The target is bS16, a protein of the small subunit of the bacterial ribosome.

Target sequence: MVKLRLMRMGKTKQPTYRVVAADSRSPRNGRFIEIVGHYNPRTEPSEITIDNDKAVAWLQKGAQPTEVVEKLLKISGAWEQFTGAAS

Its site combines a helical face, nearby strands and a loop bearing both charged and polar side chains. The binder is a nanobody, numbered sequentially along its chain rather than by an antibody scheme.

Starting design: QVQLVETGGGLVQAGGSLRLSCVASGGSSSFYLMGWFRQAPGKERDFVAGIDDIVGETYYQDSVKGRFTISRDNAKNTVYLQMNSLKPEDTAVYYCKADWYSILRPGKRYDVWGRGTLVTVSS

Modelled complex:
């Protein structure tokens, strides 16, 4: 099963995050299949950069986002794009 | 529209403490990242502390780590900055900033700044 999850990056004092597609059995900070986006909460303006087309493609294949990633996809618009027909 | 109102600034002696508050209105529960920046005279505005509702973590500039604590009351849309062991170099105008989005406009992201509150730390 593929999950969309965060991978913590950067140095201890400057954490940033990748949004990745990964096998659910892989360690949280281990191997991943594809980078889907980035989240940097420390920049001005803050960076939420999601490749919505990649994210939707994974969701359509049955990938399951973690609760944290689902929130990022809602902010980026990918979640609405995936669920889309009602909007 | 969305407004941020800071309170709690003032004059304090070195070693003292202050608690800043920032109340957000108009944006309802869509604030996902809130924080504090400061601008000392003649300097650029610098990040101080932040708290997110995405990962659920807090972030601090190294110079304030261990002395300042950021916290949030989501029910009140309020962010606090507890400032302890204050130093003269902490003297600045402190600004609250919030990043937010609306479920009515998917993919749109917004930010807003407060007017600032002056903190003066005397030696």
């Amino acid at each position: 099963m593929v999950k969309l999850r965060l991978m913590r990056m950067g140095k201890t004092k400057q954490p940033t995050y990748r949004v990745v597609a990964a096998d659910s059995r892989s360690p949280r900070n281990g191997r991943f299949i594809e980078i889907v986006g980035h989240y940097n909460p420390r920049t001005e303006p803050s960076e939420i950069t999601i490749d919505n087309d990649k994210a939707v493609a994974w969701l359509q294949k049955g990938a399951q986002p973690t609760e944290v990633v689902e929130k990022l996809l809602k902010i980026s618009g990918a979640w609405e794009q995936f669920t889309g027909a009602a909007s | 529209q969305v407004q941020l109102v800071e309170t709690g600034g003032g004059l304090v002696q070195a070693g003292g403490s202050l608690r800043l508050s920032c109340v957000a209105s108009g944006g309802s529960s869509s604030f996902y990242l809130m924080g504090w920046f400061r601008q000392a005279p003649g300097k650029e505005r610098d990040f101080v502390a932040g708290i997110d509702d995405i990962v659920g973590e807090t972030y601090y500039q190294d110079s304030v780590k261990g002395r300042f604590t950021i916290s949030r009351d989501n029910a009140k849309n309020t962010v606090y900055l507890q400032m302890n062991s204050l130093k003269p170099e902490d003297t600045a105008v402190y600004y609250c900033k919030a990043d937010w989005y609306s479920i009515l406009r998917p993919g749109k992201r917004y930010d807003v700044w407060g007017r600032g509150t002056l903190v003066t730390v005397s030696s």

Every structure and binding effect described here is computed rather than measured. The starting design serves as the first lead.

## Trial 1

In the binder's CDR2, Asp52 goes to Asn and Tyr59 to Val. Asp52 hydrogen-bonds to target Tyr39, while Tyr59 rests against target Pro15, Pro41 and Arg42. Introducing both is predicted to lower binding sharply. No reliable pose emerges, and either the lost charge or the lost ring could be responsible.

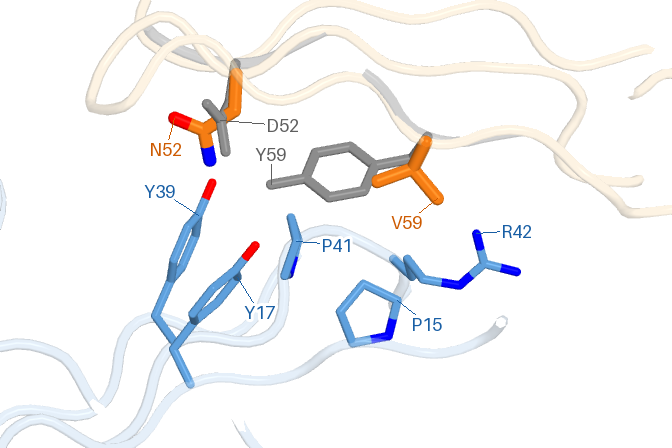
Binder Asp52 to Asn and Tyr59 to Val, overlaid on the lead's pose near target Tyr39, Pro41 and Arg42, with old side chains gray, new ones orange and target residues blue. These views use one predicted model apiece and draw its polar contacts as dashes; the discussion ignores those that don't recur across predictions.

## Trial 2

CDR3 takes Gly107 to Gln and Arg109 to Trp. Gly107 grazes target Lys74 through Gly77; Arg109 hydrogen-bonds to target Ile48's backbone and lies against Ile48 and Ile75. Per the model, the pair probably impairs recognition severely. The binder's placement becomes uncertain. Tryptophan may lack arginine's flexible reach, though neither replacement is isolated here.

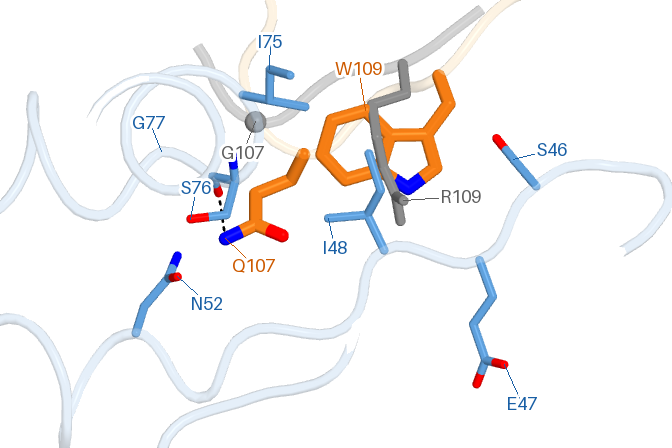
Binder Gly107 to Gln and Arg109 to Trp, near target Ile48, Ile75 and Ser76.

## Trial 3

Binder Gly107, at the edge of target Ile75 and Ser76, goes to Ser alone. The predicted affinity shows a decline from the current lead. Without a dependable pose, the contacts offer no explanation.

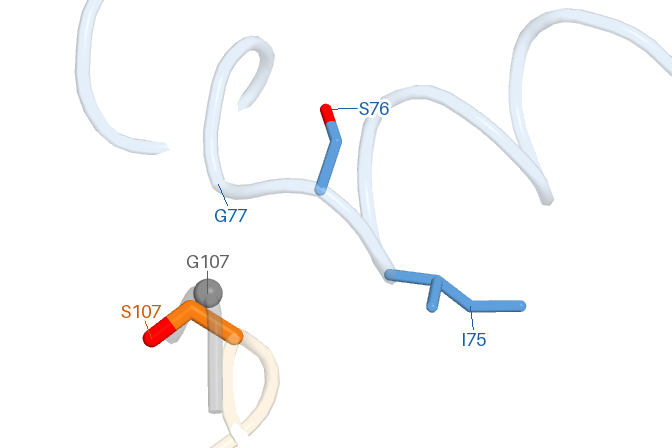
Binder Gly107 to Ser, beside target Ile75, Ser76 and Gly77.

## Trial 4

The binder takes Tyr59 to Asp and Arg109 to Tyr, changing its contacts with target Pro41 and Arg42 on one side, and Ile48 and Ile75 on the other. Seemingly, the variant's computed affinity is far lower than the current lead's. Docking is unresolved, perhaps because two separate footholds change together.

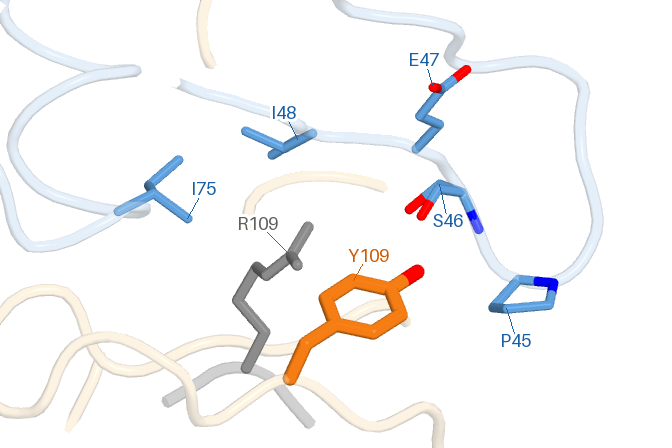
Binder Arg109 to Tyr, overlaid on the lead's pose near target Ser46, Ile48 and Ile75.

## Trial 5

Ile54 goes to Lys in CDR2, where isoleucine nestles among target Tyr39, Leu72 and Ile75. For this variant, predicted affinity falls steeply, and no clear binding arrangement remains. Burying a charge in this hydrophobic patch, near target Lys71, is probably costly.

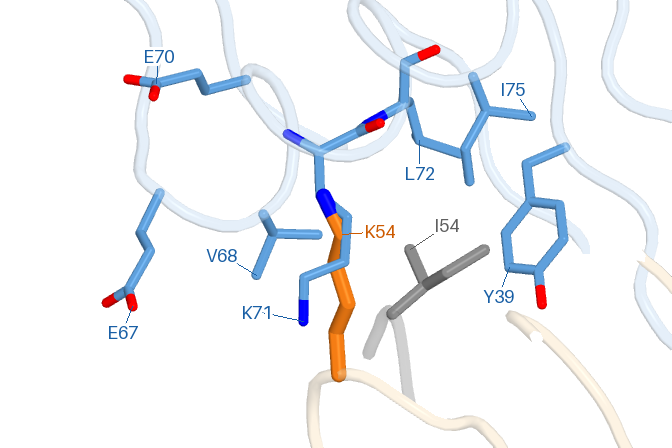
Binder Ile54 to Lys, overlaid on the lead's pose among target Tyr39, Lys71, Leu72 and Ile75.

## Trial 6

Binder Asp52, the partner of target Tyr39, and Tyr59, which covers target Pro15, Pro41 and Arg42, both go to Leu. Introducing these replacements is expected to lower binding greatly. The model cannot settle the complex. Aliphatic side chains may suit this partly polar surface poorly.

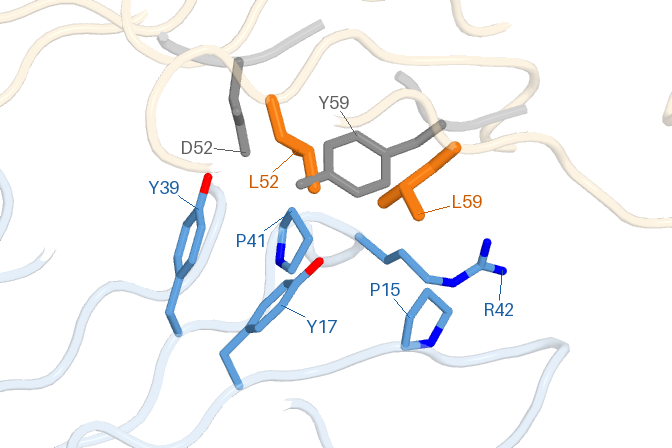
Binder Asp52 to Leu and Tyr59 to Leu, near target Tyr39, Pro41 and Arg42.

## Trial 7

Leu33 goes to Phe in CDR1, and Tyr59 to Asn in CDR2. Both originals touch target Pro41, with Tyr59 also reaching Pro15 and Arg42. Per the model, recognition probably stays intact, and the lead is unchanged.

Phe33 only brushes target Glu44. Asn59 hydrogen-bonds to the Pro41 backbone and to Arg42, against which it also packs. Elsewhere, binder Glu57 loses its salt bridge to target Arg8, and binder Asp99 gives up target Ser46 while nearing the like-charged Glu44. The new polar bonds may offset these losses.

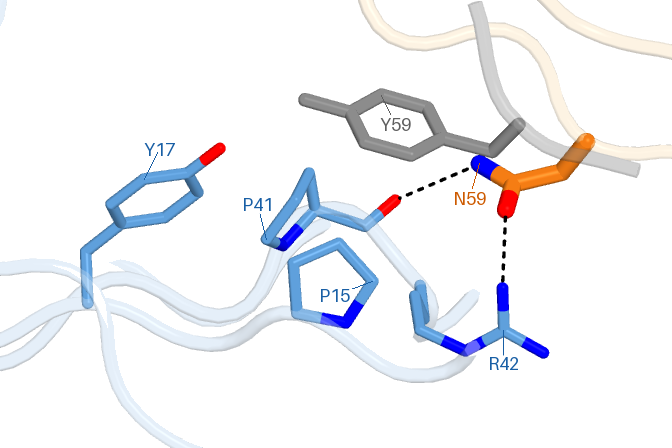
Binder Tyr59 to Asn, near target Pro15, Pro41 and Arg42.

## Trial 8

Tyr32 in CDR1 and Lys97 in CDR3 both go to Met. Tyr32 leans on target Ile48 and Ile75, and Lys97 forms a salt bridge with target Glu44. The affinity prediction is a large decline from the current lead, with no trustworthy pose. Losing either aromatic packing or charge pairing could account for it.

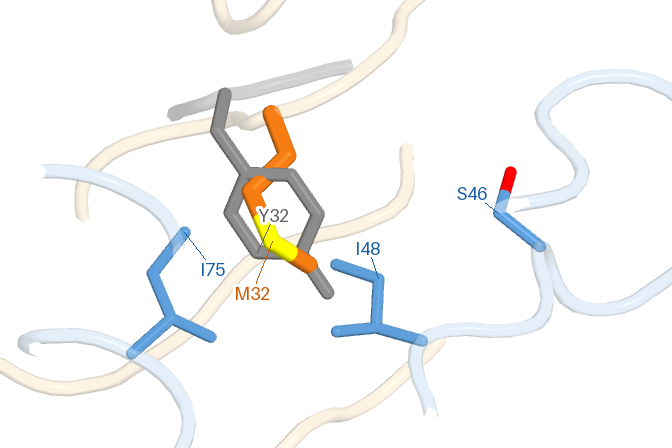
Binder Tyr32 to Met, near target Ser46, Ile48 and Ile75.

## Trial 9

Binder Asp52, hydrogen-bonded to target Tyr39, goes to Ile alone. Seemingly, modelled affinity is much lower than the current lead's, and the binder has no settled position. A branched hydrophobe may crowd this spot or distort CDR2. Since Asn and Leu also appear in weaker variants, aspartate itself may be preferred.

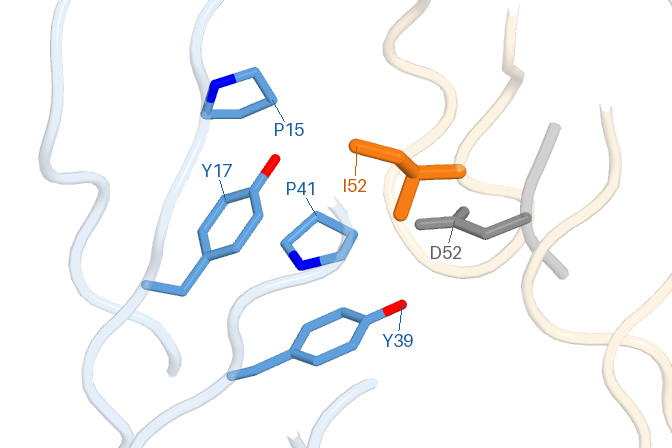
Binder Asp52 to Ile, near target Tyr17, Tyr39 and Pro41.

## Trial 10

The binder takes Lys97 to Tyr and Gly107 to Gln. Lys97 pairs with target Glu44, while Gly107 skims the region around target Ser76. For this variant, predicted affinity drops heavily and the pose is undetermined. Tyrosine cannot supply the salt bridge, a plausible but unisolated cause.

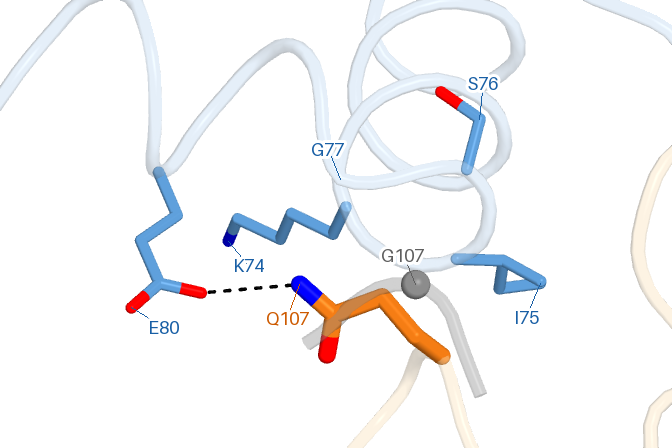
Binder Gly107 to Gln, near target Lys74, Ile75 and Ser76.

## Trial 11

Binder Gly107, in slight contact with target Lys74 through Gly77, goes to Gln alone. Introducing it is predicted to leave binding about intact, so the lead stands.

Gln107 rests on target Ser76. Binder Tyr32 trades packing on Ile75 for a hydrogen bond to Ser46, Asp52 packs against Tyr39, Asp62 pairs with Lys13, and Pro106 leaves Glu80. This tolerance points to Trp109 and Tyr97 as the likelier problems in trials 2 and 10. Why serine fares worse remains unexplained.

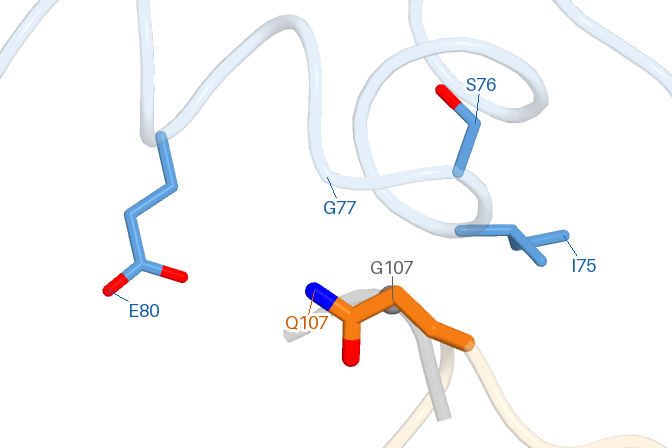
Binder Gly107 to Gln, near target Ile75, Ser76 and Glu80.

## Trial 12

Binder Ile54, seated among target Tyr39, Leu72 and Ile75, goes to Trp. Per the model, this probably impairs recognition badly, leaving no credible docking. Together with the lysine result, it suggests that the patch needs a compact side chain as well as a hydrophobic one.

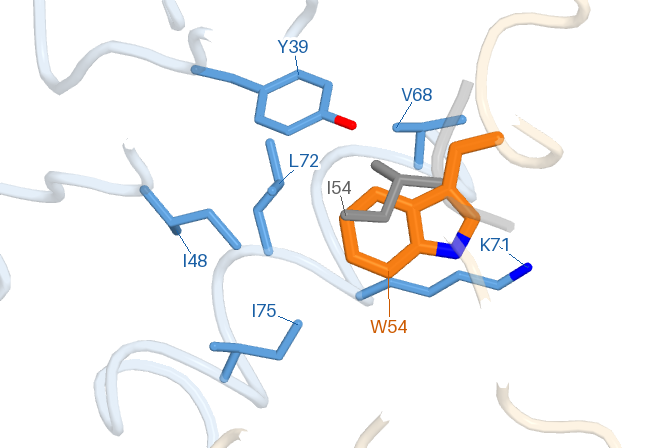
Binder Ile54 to Trp, among target Tyr39, Leu72 and Ile75.

## Trial 13

Val55 goes to Leu in CDR2, and Asp99 to Glu in CDR3. Val55 contacts target Tyr17 and Tyr39; Asp99 hydrogen-bonds to target Ser46. The predicted affinity is an improvement, and the variant becomes the current lead.

Leu55 keeps both tyrosine contacts. Glu99 packs against target Pro45 and Ser46 and bonds to both the backbone and side chain of Ser46, as binder Arg109 now does too. The extra reach may outweigh Glu99's proximity to target Glu44 and the loss of binder Leu33's packing on Pro41, Tyr59's on Pro15, and Glu57's bridge to Arg8. The two replacements' shares cannot be separated.

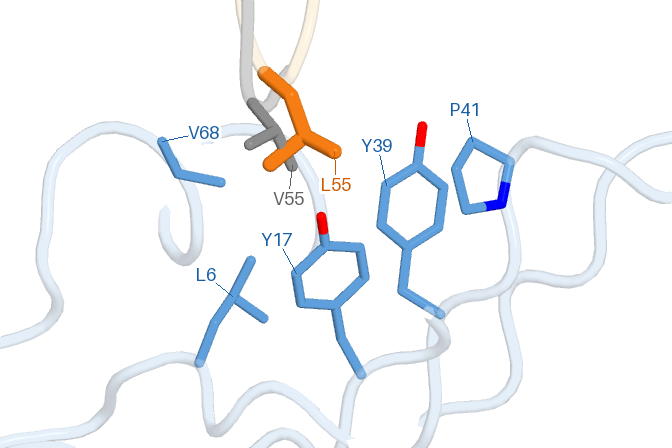
Binder Val55 to Leu, near target Tyr17, Tyr39 and Val68.

## Trial 14

Binder Glu99, which lies against target Pro45 and hydrogen-bonds to Ser46, goes to Leu. Seemingly, computed affinity is far below the current lead's, with no convincing pose. Unlike aspartate or glutamate, leucine cannot accept hydrogen bonds through its side chain, which probably matters here.

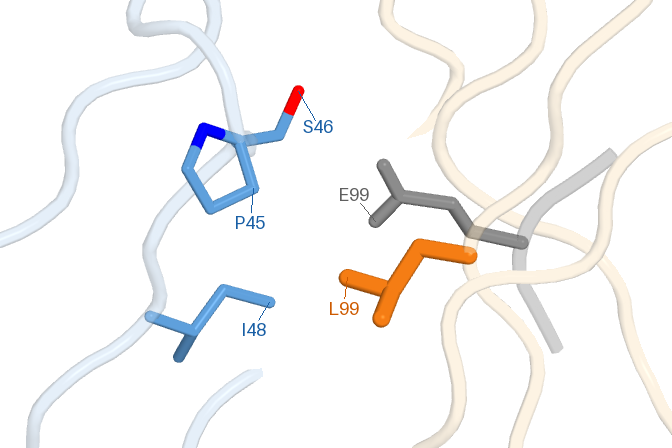
Binder Glu99 to Leu, near target Pro45, Ser46 and Ile48.

## Trial 15

Binder Leu33, now only glancing off target Pro41 and Ser46, goes to Tyr. For this variant, predicted affinity rises, and it becomes the current lead.

Tyr33 touches the same residues just as lightly. Binder Leu55 gains target Val68, while the hydrogen bond from binder Asp52 to Tyr39 and that from Arg109 to the Ser46 side chain disappear. The benefit may come indirectly, through loop positioning. Asp52's value apparently extends beyond that one bond.

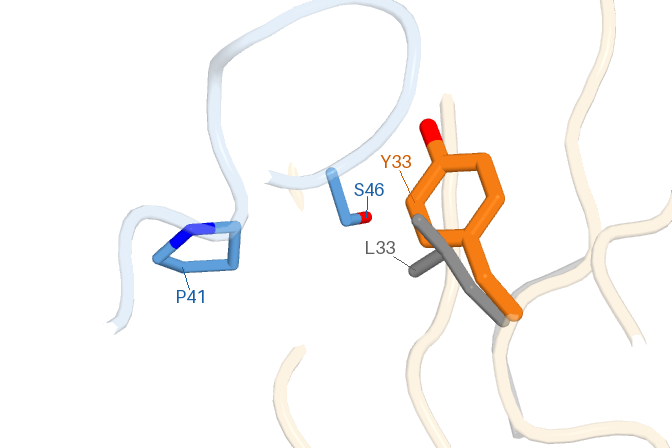
Binder Leu33 to Tyr, near target Pro41 and Ser46.

## Trial 16

Phe31 goes to Ile in CDR1, and Trp100 to Ala in CDR3. Neither original consistently touches the target. Introducing both is predicted to raise binding, and they are carried forward in the current lead. The new residues also stay clear of the target, so contacts do not explain the gain.

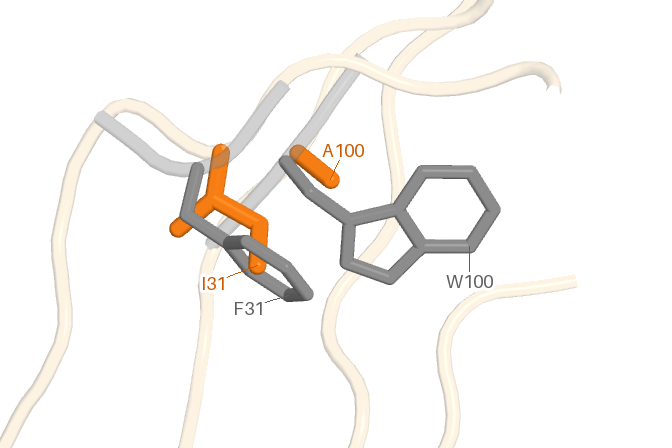
Binder Phe31 to Ile and Trp100 to Ala, with no target residue close enough to draw.

## Trial 17

The binder takes Tyr33 to Leu and Lys97 to Pro. Tyr33 brushes target Ser46, and Lys97 pairs with target Glu44. Per the model, recognition probably suffers greatly, and the complex is poorly defined. Earlier leads accommodate Leu33, so suspicion falls mainly on proline, which removes the charge and constrains the backbone.

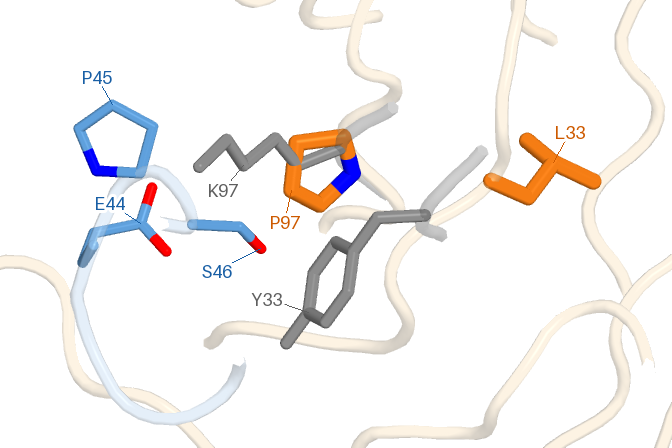
Binder Tyr33 to Leu and Lys97 to Pro, overlaid on the lead's pose near target Glu44, Pro45 and Ser46.

## Trial 18

Gly56 goes to Asp in CDR2, and Arg105 to Ile in CDR3. Neither original has a lasting target contact. The affinity prediction shows no real departure from the current lead, which is retained. Asp56 merely grazes target Lys71 and Ile105 stays away, so both probably lie too far out to contribute.

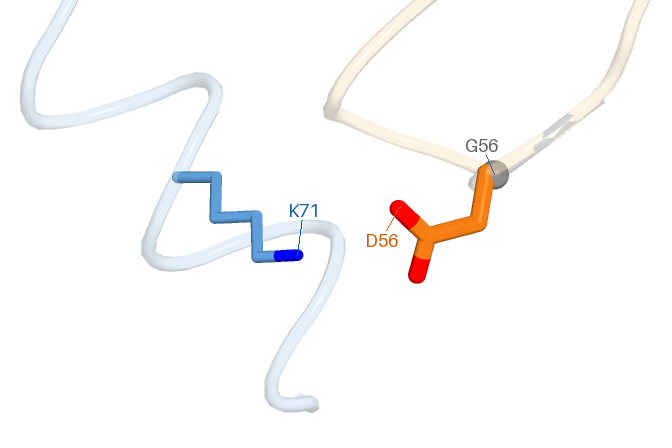
Binder Gly56 to Asp, near target Lys71.

## The final design

The best design is that of trial 16, carrying Phe31 to Ile, Leu33 to Tyr, Val55 to Leu, Asp99 to Glu and Trp100 to Ala. Its predicted binding is far better than the start's, and its interface is modelled with confidence.

Final sequence: QVQLVETGGGLVQAGGSLRLSCVASGGSSSIYYMGWFRQAPGKERDFVAGIDDILGETYYQDSVKGRFTISRDNAKNTVYLQMNSLKPEDTAVYYCKAEAYSILRPGKRYDVWGRGTLVTVSS

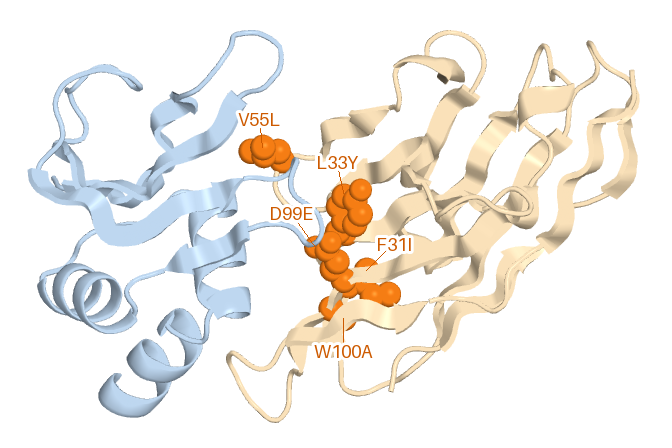
The final complex, with the target pale blue, the binder pale orange and side chains that differ from the start as orange spheres.

## What the target wants

The predictions favor compact hydrophobes in CDR2: Ile54 against target Tyr39, Leu72 and Ile75, and Leu55 against Tyr17, Tyr39 and Val68. Binder Tyr32 and Arg109 cover target Ile48 and Ile75, with Arg109 also bonding to the Ile48 backbone, while Tyr101 lies on Lys74 and Ile75.

Along the target's loop, they favor a positive residue at binder position 97 for Glu44, a hydrogen-bond acceptor such as Glu99 for Ser46, and Tyr59, or possibly Asn, for Pro41 and Arg42. Asp52, Tyr33 and the Ile31 and Ala100 pair are also favored, perhaps for shaping the binder's loops.

They disfavor Lys or Trp at binder position 54, Ile at 52, Leu at 99 and Ser at 107. Removing Lys97 or putting an aromatic at 109 also looks unfavorable, although that evidence comes only from paired replacements.